The target is a PPPDE domain-containing protein from Aspergillaceae.

Target sequence: MSSTVSICVAISASEGVYKHWGVFIDAPREEDKVFLQVAGSDGRFRYELETRDVRQSERLVELLPLYDVNVAEINSIKTVASQVTIHNEIRGWNCQDYVLDLLEALEKEAIVNSEDARYKKQKDLLHRKQEGLA

Starting nanobody, numbered sequentially along the chain: EVQLVESGGGLVQPGGSLRLSCAASGFTFSEYPMSWVRQAPGKGLEWIGRILIIPATAYNPSLQSLVTISRDNSKNTLYLQMNSLRAEDTATYYCARIYSGSPFAYDYWGQGTTVTVSS

Co-folded model of the target and the binder:
């Protein structure tokens, strides 16, 4: 059993203009898998945590792995995700901005090493997929 | 320069309580997660716990009921409260600054403060 798990961004089709993003922690057992997102629509987003394997969604377009963390960090990541500011006051702020803000918060908490070469490459790929004006 | 200075160690009787302090200087204390680590004589390093910027805590499960970590950003001070002390808690206690995505990667350490629990 690996003591590490992968932090991924799950990119899914949506009914709206932009694809939906969420952070997926790909723990080995399904009951340990964590999906972190904001749900809702412009101006009315709310934080959601789900225990599910995002690969089971027919809407999944891409699963982009970013960084491997020790399993001991999973609870800390959940706590950080729940405290990321949701900017419903900013027109055009959406779930993709939430994911980028969450990644920044994890970097500040030193849960993710922002200088890691693979992480920087994968985060750059993620940035190039960003949609919208904000 | 970054400095971490622990204090509050000393001799304590079994069953007693002690609060250790770690005074931080030379960096923006409020922007860093911090850890407490200890080393008993002749033993390896043992992680006690850490506190995040937000400032949620996580603890070594074997110590969780005995310790509480807190921080006071206005005083640039990290605290470790220990209760129900036993002889096996005799150790040098260090505070350390966390710098990377590994939960045990520390770039600066204090000199340590020694706690002796006398039976």
């Amino acid at each position: 059993m690996s003591s590490t798990v992968s932090i991924c961004v799950a990119i899914s089709a949506s009914e709206g203009v932009y694809k939906h993003w969420g952070v997926f922690i790909d723990a080995p057992r399904e009951e340990d898998k964590v999906f972190l997102q904001v749900a809702g629509s412009d101006g009315r987003f709310r934080y959601e945590l789900e225990t599910r394997d995002v690969r089971q969604s027919e809407r999944l377009v891409e699963l982009l792995p970013l960084y491997d963390v020790n399993v001991a960090e999973i609870n800390s990541i959940k706590t950080v995700a729940s405290q990321v500011t949701i900017h419903n006051e900013i027109r055009g702020w959406n779930c993709q901005d939430y994911v980028l803000d969450l990644l920044e918060a994890l970097e500040k908490e030193a849960i993710v090493n922002s200088e890691d070469a693979r992480y920087k490459k994968q985060k750059d790929l993620l940035h190039r997929k960003q949609e919208g004006l904000a | 320069e970054v400095q971490l200075v622990e204090s509050g160690g000393g001799l304590v009787q079994p069953g007693g309580s002690l609060r250790l302090s770690c005074a931080a200087s030379g960096f923006t204390f409020s922007e860093y997660p911090m850890s407490w680590v200890r080393q008993a004589p002749g033993k390896g390093l043992e992680w006690i716990g850490r506190i995040l910027i937000i400032p949620a805590t996580a603890y070594n499960p074997s110590l969780q009921s005995l310790v509480t970590i807190s921080r006071d950003n206005s005083k640039n001070t990290l605290y470790l409260q220990m209760n129900s002390l036993r002889a096996e808690d005799t150790a040098t206690y260090y505070c350390a600054r966390i710098y990377s995505g590994s939960p045990f990667a520390y770039d600066y350490w204090g000199q340590g403060t020694t706690v002796t629990v006398s039976s």

Every structure and outcome here is a computed prediction, and none rests on a binding measurement.

The first variant combines A58S in the binder's CDR2 loop with Y99R in CDR3, and it comes out ahead in the prediction. S58 adds a hydroxyl that hydrogen bonds to target S76, while position 99 only grazes target A110 with either side chain. CDR3 also rearranges: the G101 backbone bonds to target E107 and S114 instead of A110, P103 settles against A110, and S100 leaves target N113. Neither mutation can be credited alone, and both carry forward in the incumbent, the best design so far.

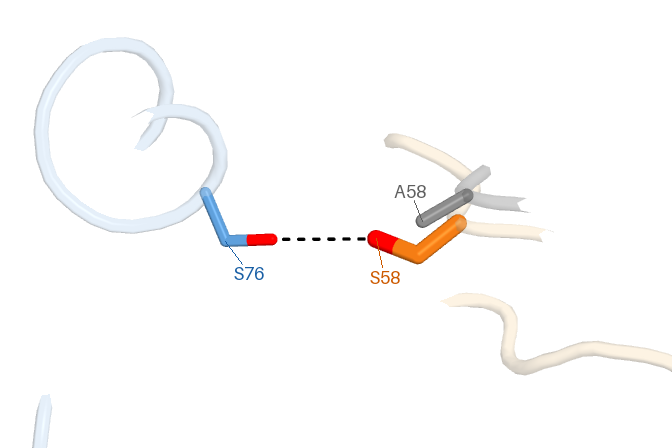
A58S beside target S76, with the old side chain in gray, the new one in orange and the target in blue. These views use one predicted model apiece and draw its polar contacts as dashes; the discussion ignores those that don't recur across predictions.

Pairing L52I in CDR2 with G101A in CDR3 is computed to be strongly unfavorable. In the incumbent, L52 rests against target E109 and G101 bonds to the target backbone, but the variant has no reliable pose to compare. Branching closer to the backbone at 52 or losing glycine's flexibility at 101 could each be responsible.

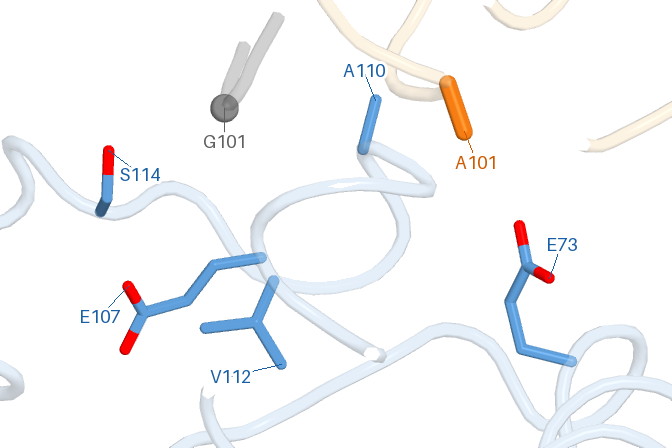
G101A laid onto the incumbent's pose, among target E73, E107, A110, V112 and S114.

With L52S alone, predicted affinity falls sharply. Again the binder cannot be placed with confidence. Although target E109 ends in a charge, its carbon stem offers a nonpolar surface, and a small, polar serine probably cannot cover it as leucine does.

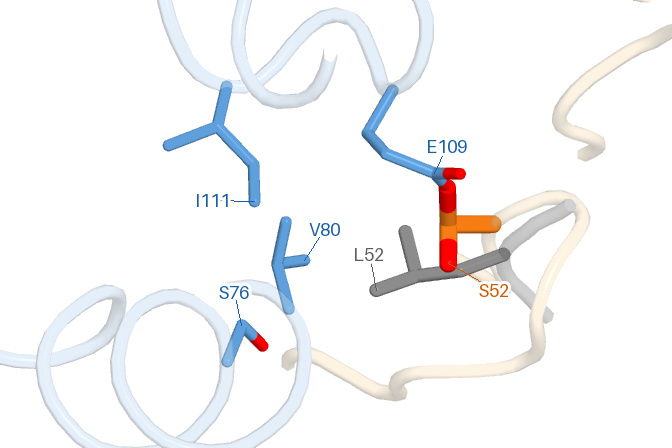
L52S with target S76, V80, E109 and I111.

F29I, in CDR1, is predicted to stabilize the complex. Neither side chain makes lasting contact with the target. Elsewhere, binder S100 gains a hydrogen bond to the backbone of target K108, and binder S58 loses its bond to target S76. Position 29 usually points into a nanobody's own fold, so the effect may come through loop shape, though the contacts do not settle this. I29 joins the incumbent.

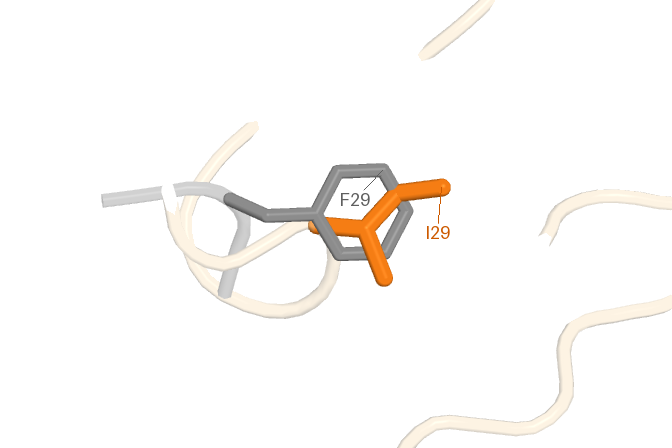
F29I, with no target residue near enough to be drawn.

The CDR2 mutations R50K and A56S together come out behind in the prediction. Lysine keeps the salt bridge to target E73 but loses arginine's hydrogen bond to target S76, while S56 lies against target T79 just as alanine does. Arginine's broad guanidinium group may be better at spanning neighbors on this helix, although a cost from the serine cannot be excluded.

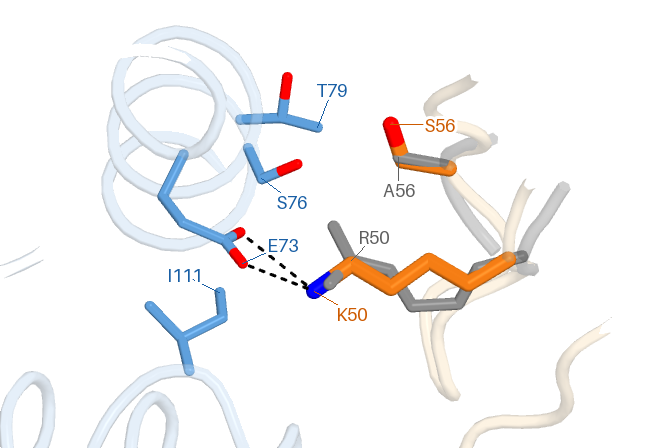
R50K and A56S with target E73, S76, T79 and I111.

I53K, also in CDR2, is predicted to destabilize the complex severely. The isoleucine nestles against target K108 and E109 at a helix end, with its backbone hydrogen bonded to E109. Lysine yields no trustworthy pose. A positive charge near a glutamate might look attractive, but this spot seems to call for compact nonpolar packing.

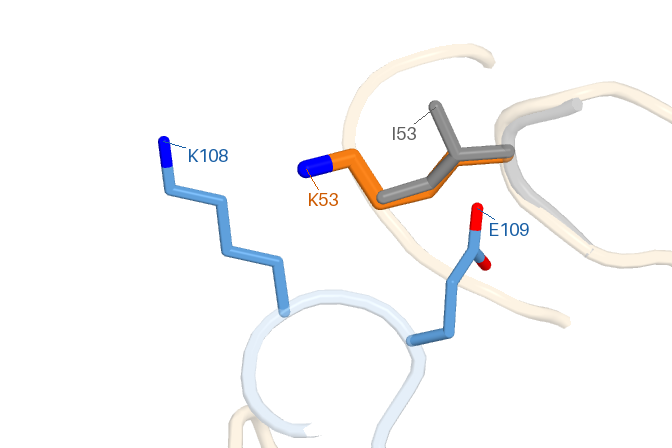
I53K beside target K108 and E109.

I53L, at the same position, is computed to be highly unfavorable. The binder's placement becomes uncertain, so the fate of its contacts with target K108 and E109 is unknown. Leucine matches isoleucine in size and is similarly hydrophobic, which suggests that the precise shape of the side chain matters here.

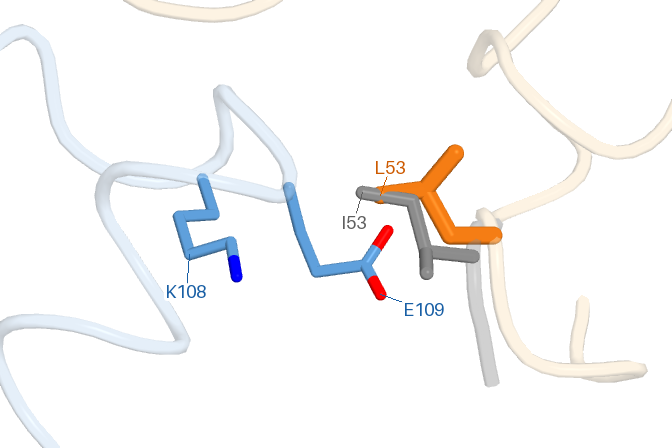
I53L beside target K108 and E109.

When L52F is combined with A56G, predicted affinity falls steeply. The phenylalanine reaches target S76, T79 and V80 as well as E109, while glycine gives up most of alanine's contact with T79. Binder R50 abandons target E73 and S76 for E109, and binder S100 loses its bond to target K108. The ring may be displacing the arginine, so a wider footprint for one residue can come at a neighbor's expense. The glycine may contribute too.

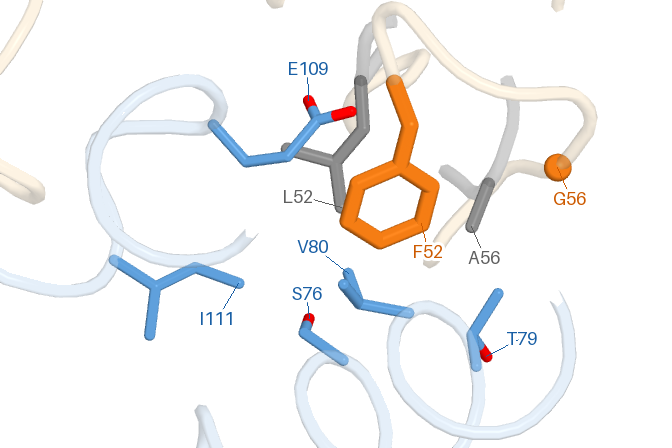
L52F and A56G with target S76, T79, V80, E109 and I111.

A variant with I54V in CDR2 and P103Y in CDR3 is predicted to be harmful. I54 lies across T79, V80 and Q83 on a target helix. Valine, a carbon shorter, loses T79 but keeps the backbone bond to target E109. Where proline fits against target A110, V112 and N113, tyrosine retains only N113. Thinner packing at either site could account for the result.

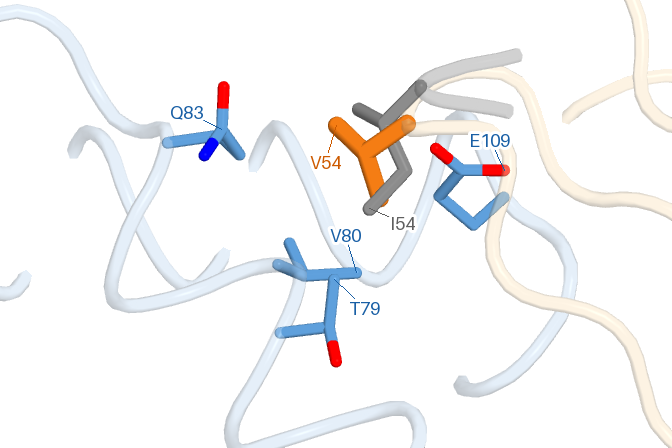
I54V with target T79, V80, Q83 and E109.

The adjacent CDR3 mutations S102Y and P103M come out far behind in the prediction. Tyrosine only brushes target A110 and N113, adding little over serine, and methionine sits against target A72 and E73, away from proline's patch. Binder G101 trades its bonds to target E107 and S114 for A110, and binder S100 lets go of target K108. The bulkier pair appears to push the loop into a less suitable position.

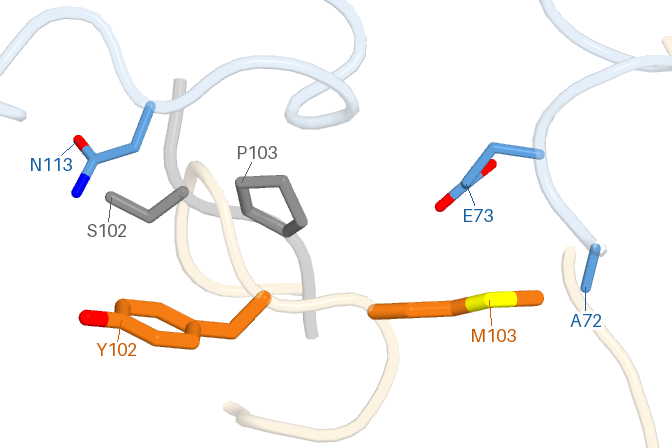
S102Y and P103M near target A72, E73 and N113, with the old binder laid onto the new pose.

Making I53V and I54M together is predicted to destabilize the complex greatly. Both backbone bonds to target E109 survive, but V53 no longer packs against target K108, and M54 loses target T79. Both replacements are hydrophobic, so the likely problem is fit, with the share of each mutation unresolved.

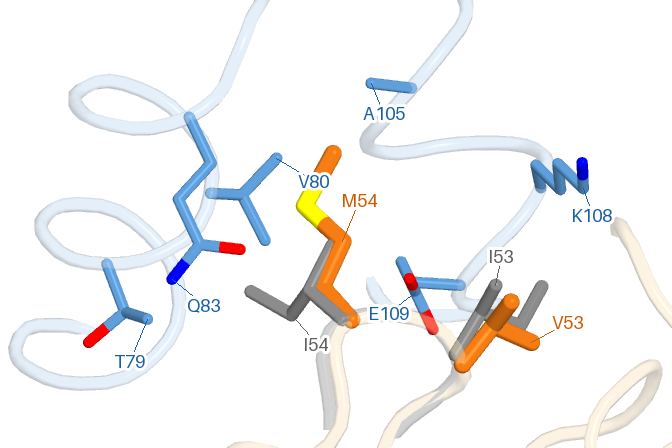
I53V and I54M with target T79, V80, Q83, A105, K108 and E109.

L52D is predicted to be very harmful, and no dependable pose emerges. Aspartate removes leucine's nonpolar surface and would put a negative charge beside target E109. Repulsion is plausible, but neutral serine also fares badly here, so lost packing may be explanation enough.

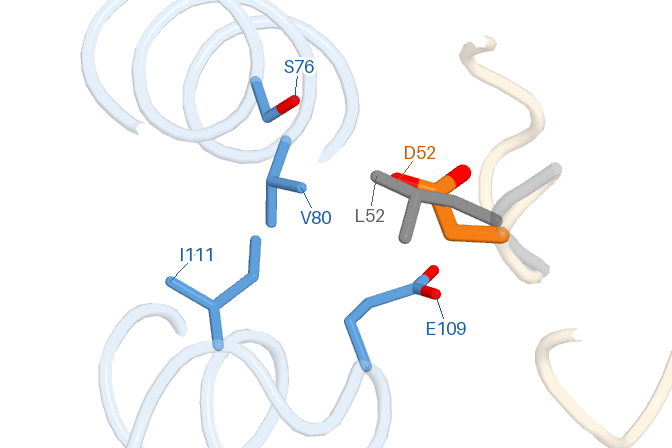
L52D laid onto the incumbent's pose, near target S76, V80, E109 and I111.

With S102G and A105D, both in CDR3, predicted affinity rises substantially. S102 only skims target A110, whereas G102 forms a backbone-to-backbone hydrogen bond with it. Binder G101 also bonds to A110, leaving target E107 and S114, and binder S100 exchanges its bond to target K108 for packing against N113. Glycine allows backbone angles that other residues resist, which may let the loop lie closer to the target. Binder D105 has no stable contact, but an indirect contribution remains possible. Both mutations enter the incumbent.

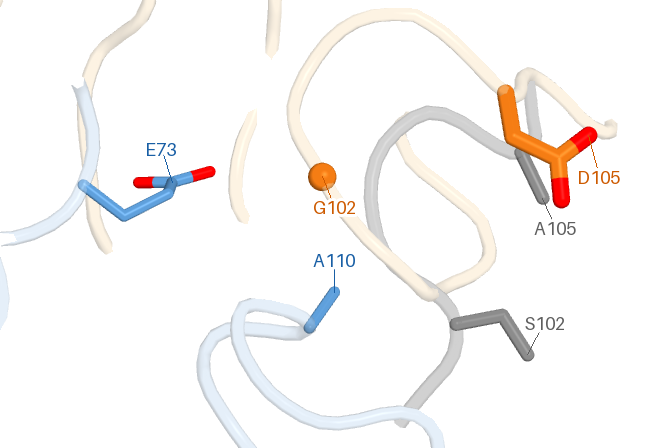
S102G and A105D with target E73 and A110, the old binder laid onto the new pose.

S30D in CDR1, together with the reversion S58A, is computed to be unfavorable. Position 30 stays clear of the target, and either residue at 58 makes only glancing contact with target S76. The differences appear in CDR3, where G101 and G102 lose their bonds to target A110, S100 leaves target N113, and P103 meets target E73. The local contacts do not explain why this loop responds.

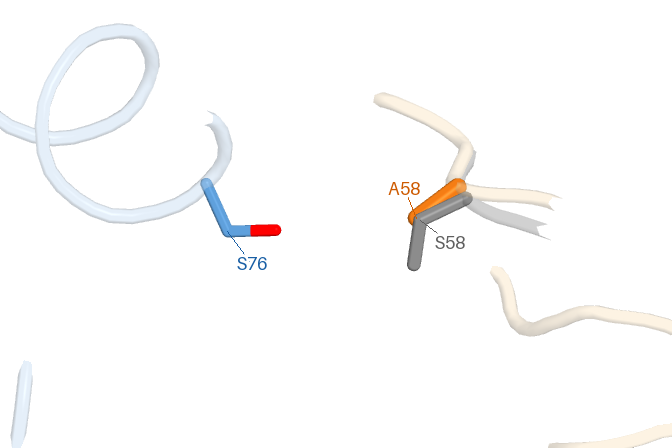
S58A beside target S76.

The single mutation I54N comes out well behind in the prediction, by a large margin. Asparagine still touches target Q83, adds a hydrogen bond to it and keeps the backbone bond to target E109, but it loses target T79 and V80. A new polar bond, which must compete with water, apparently cannot repay the loss of nonpolar packing on this helix.

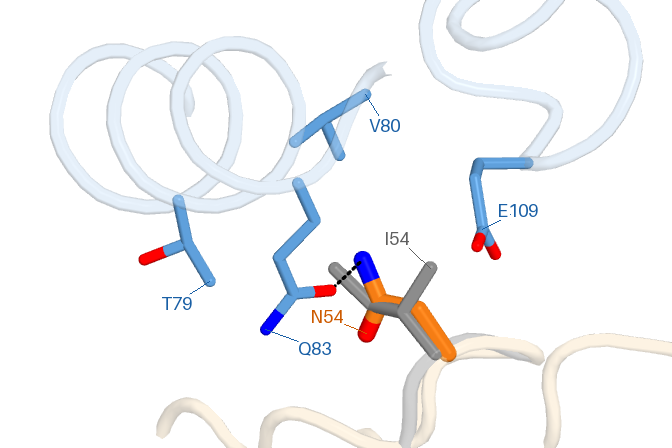
I54N with target T79, V80, Q83 and E109.

Combining R50L with S100T makes predicted affinity fall a long way. Leucine can form neither the salt bridge to target E73 nor the hydrogen bond to target S76, while T100 keeps serine's contact with target N113. Binder L52, G102 and P103 pick up target S76, E73 and A72 respectively, but I53 loses target K108 and G102 its bond to target A110. The missing arginine is the likelier cause, though it is not tested alone.

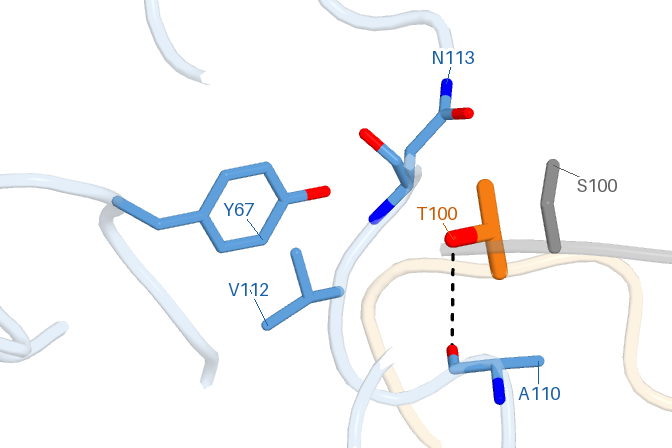
S100T with target Y67, A110, V112 and N113.

L52Y is predicted to destabilize the complex. Tyrosine hydrogen bonds to target E73 and S76 and extends leucine's packing from E109 to S76 and I111. In doing so it takes over the partners of binder R50, which turns to target E109 as it does in the phenylalanine variant, and binder S100 loses target N113. An aromatic ring at 52 seems to compete with the arginine for the same space.

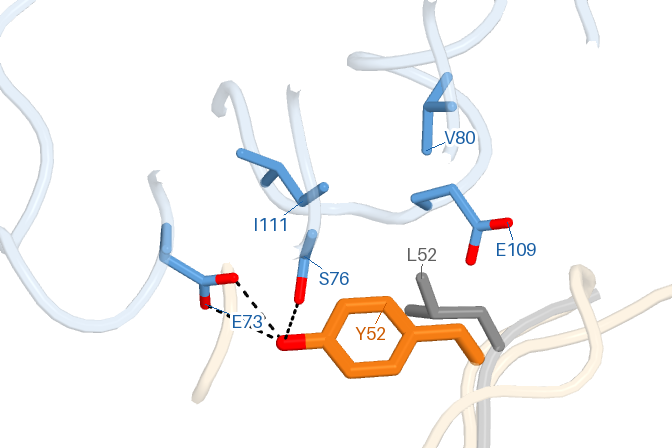
L52Y with target E73, S76, V80, E109 and I111.

I53Q is computed to be strongly unfavorable. Glutamine keeps the contacts with target E109 and replaces packing against target K108 with a hydrogen bond to its backbone. In CDR3, S100 loses target N113 and G101 its bond to target A110. As with the other replacements at 53, isoleucine's particular shape appears hard to imitate.

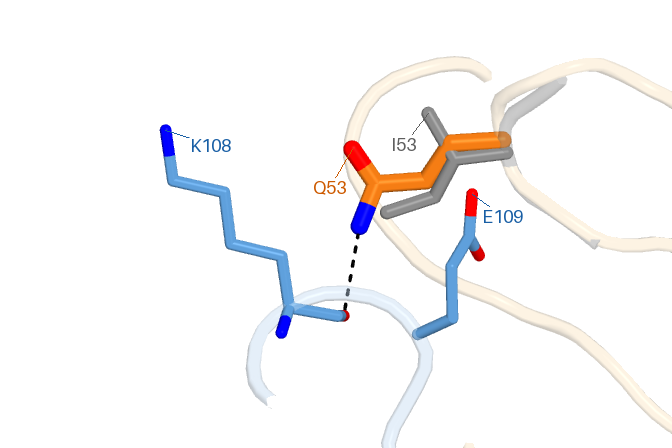
I53Q beside target K108 and E109.

The best design overall is the incumbent carrying F29I, A58S, Y99R, S102G and A105D. It comes out far ahead of the start in the prediction, and its interface is modelled with confidence.

Final sequence: EVQLVESGGGLVQPGGSLRLSCAASGFTISEYPMSWVRQAPGKGLEWIGRILIIPATSYNPSLQSLVTISRDNSKNTLYLQMNSLRAEDTATYYCARIRSGGPFDYDYWGQGTTVTVSS

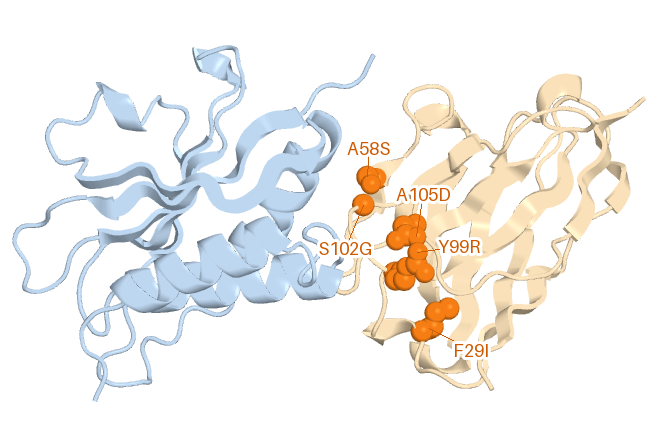
The whole final complex, with the target in pale blue, the binder in pale orange and the side chains that differ from the start as orange spheres.

For this target, the predictions favor a closely fitted hydrophobic stretch in CDR2. Binder L52 rests on target E109, as does P33 from CDR1. I53 covers target K108 and E109, I54 spans target T79, V80 and Q83, and both isoleucines bond to E109 through their backbones. Beside them, arginine is preferred at 50, where it engages both target E73 and S76.

In CDR3, the predictions favor small residues: serine at 100 against target N113, and glycines at 101 and 102 bonding to the backbone of target A110. Binder I29 is predicted to help without a direct contact. S58, R99 and D105 belong to favorable pairs, but their individual worth is unknown.

The changes to avoid, on these predictions, are polar or charged side chains at binder positions 52 to 54, aromatic rings at 52, and added bulk at 102 and 103, the last tested only in paired mutations. Even conservative hydrophobic swaps in CDR2 deserve caution, and a new hydrogen bond is a poor trade when it costs existing packing or draws R50 away from target E73 and S76.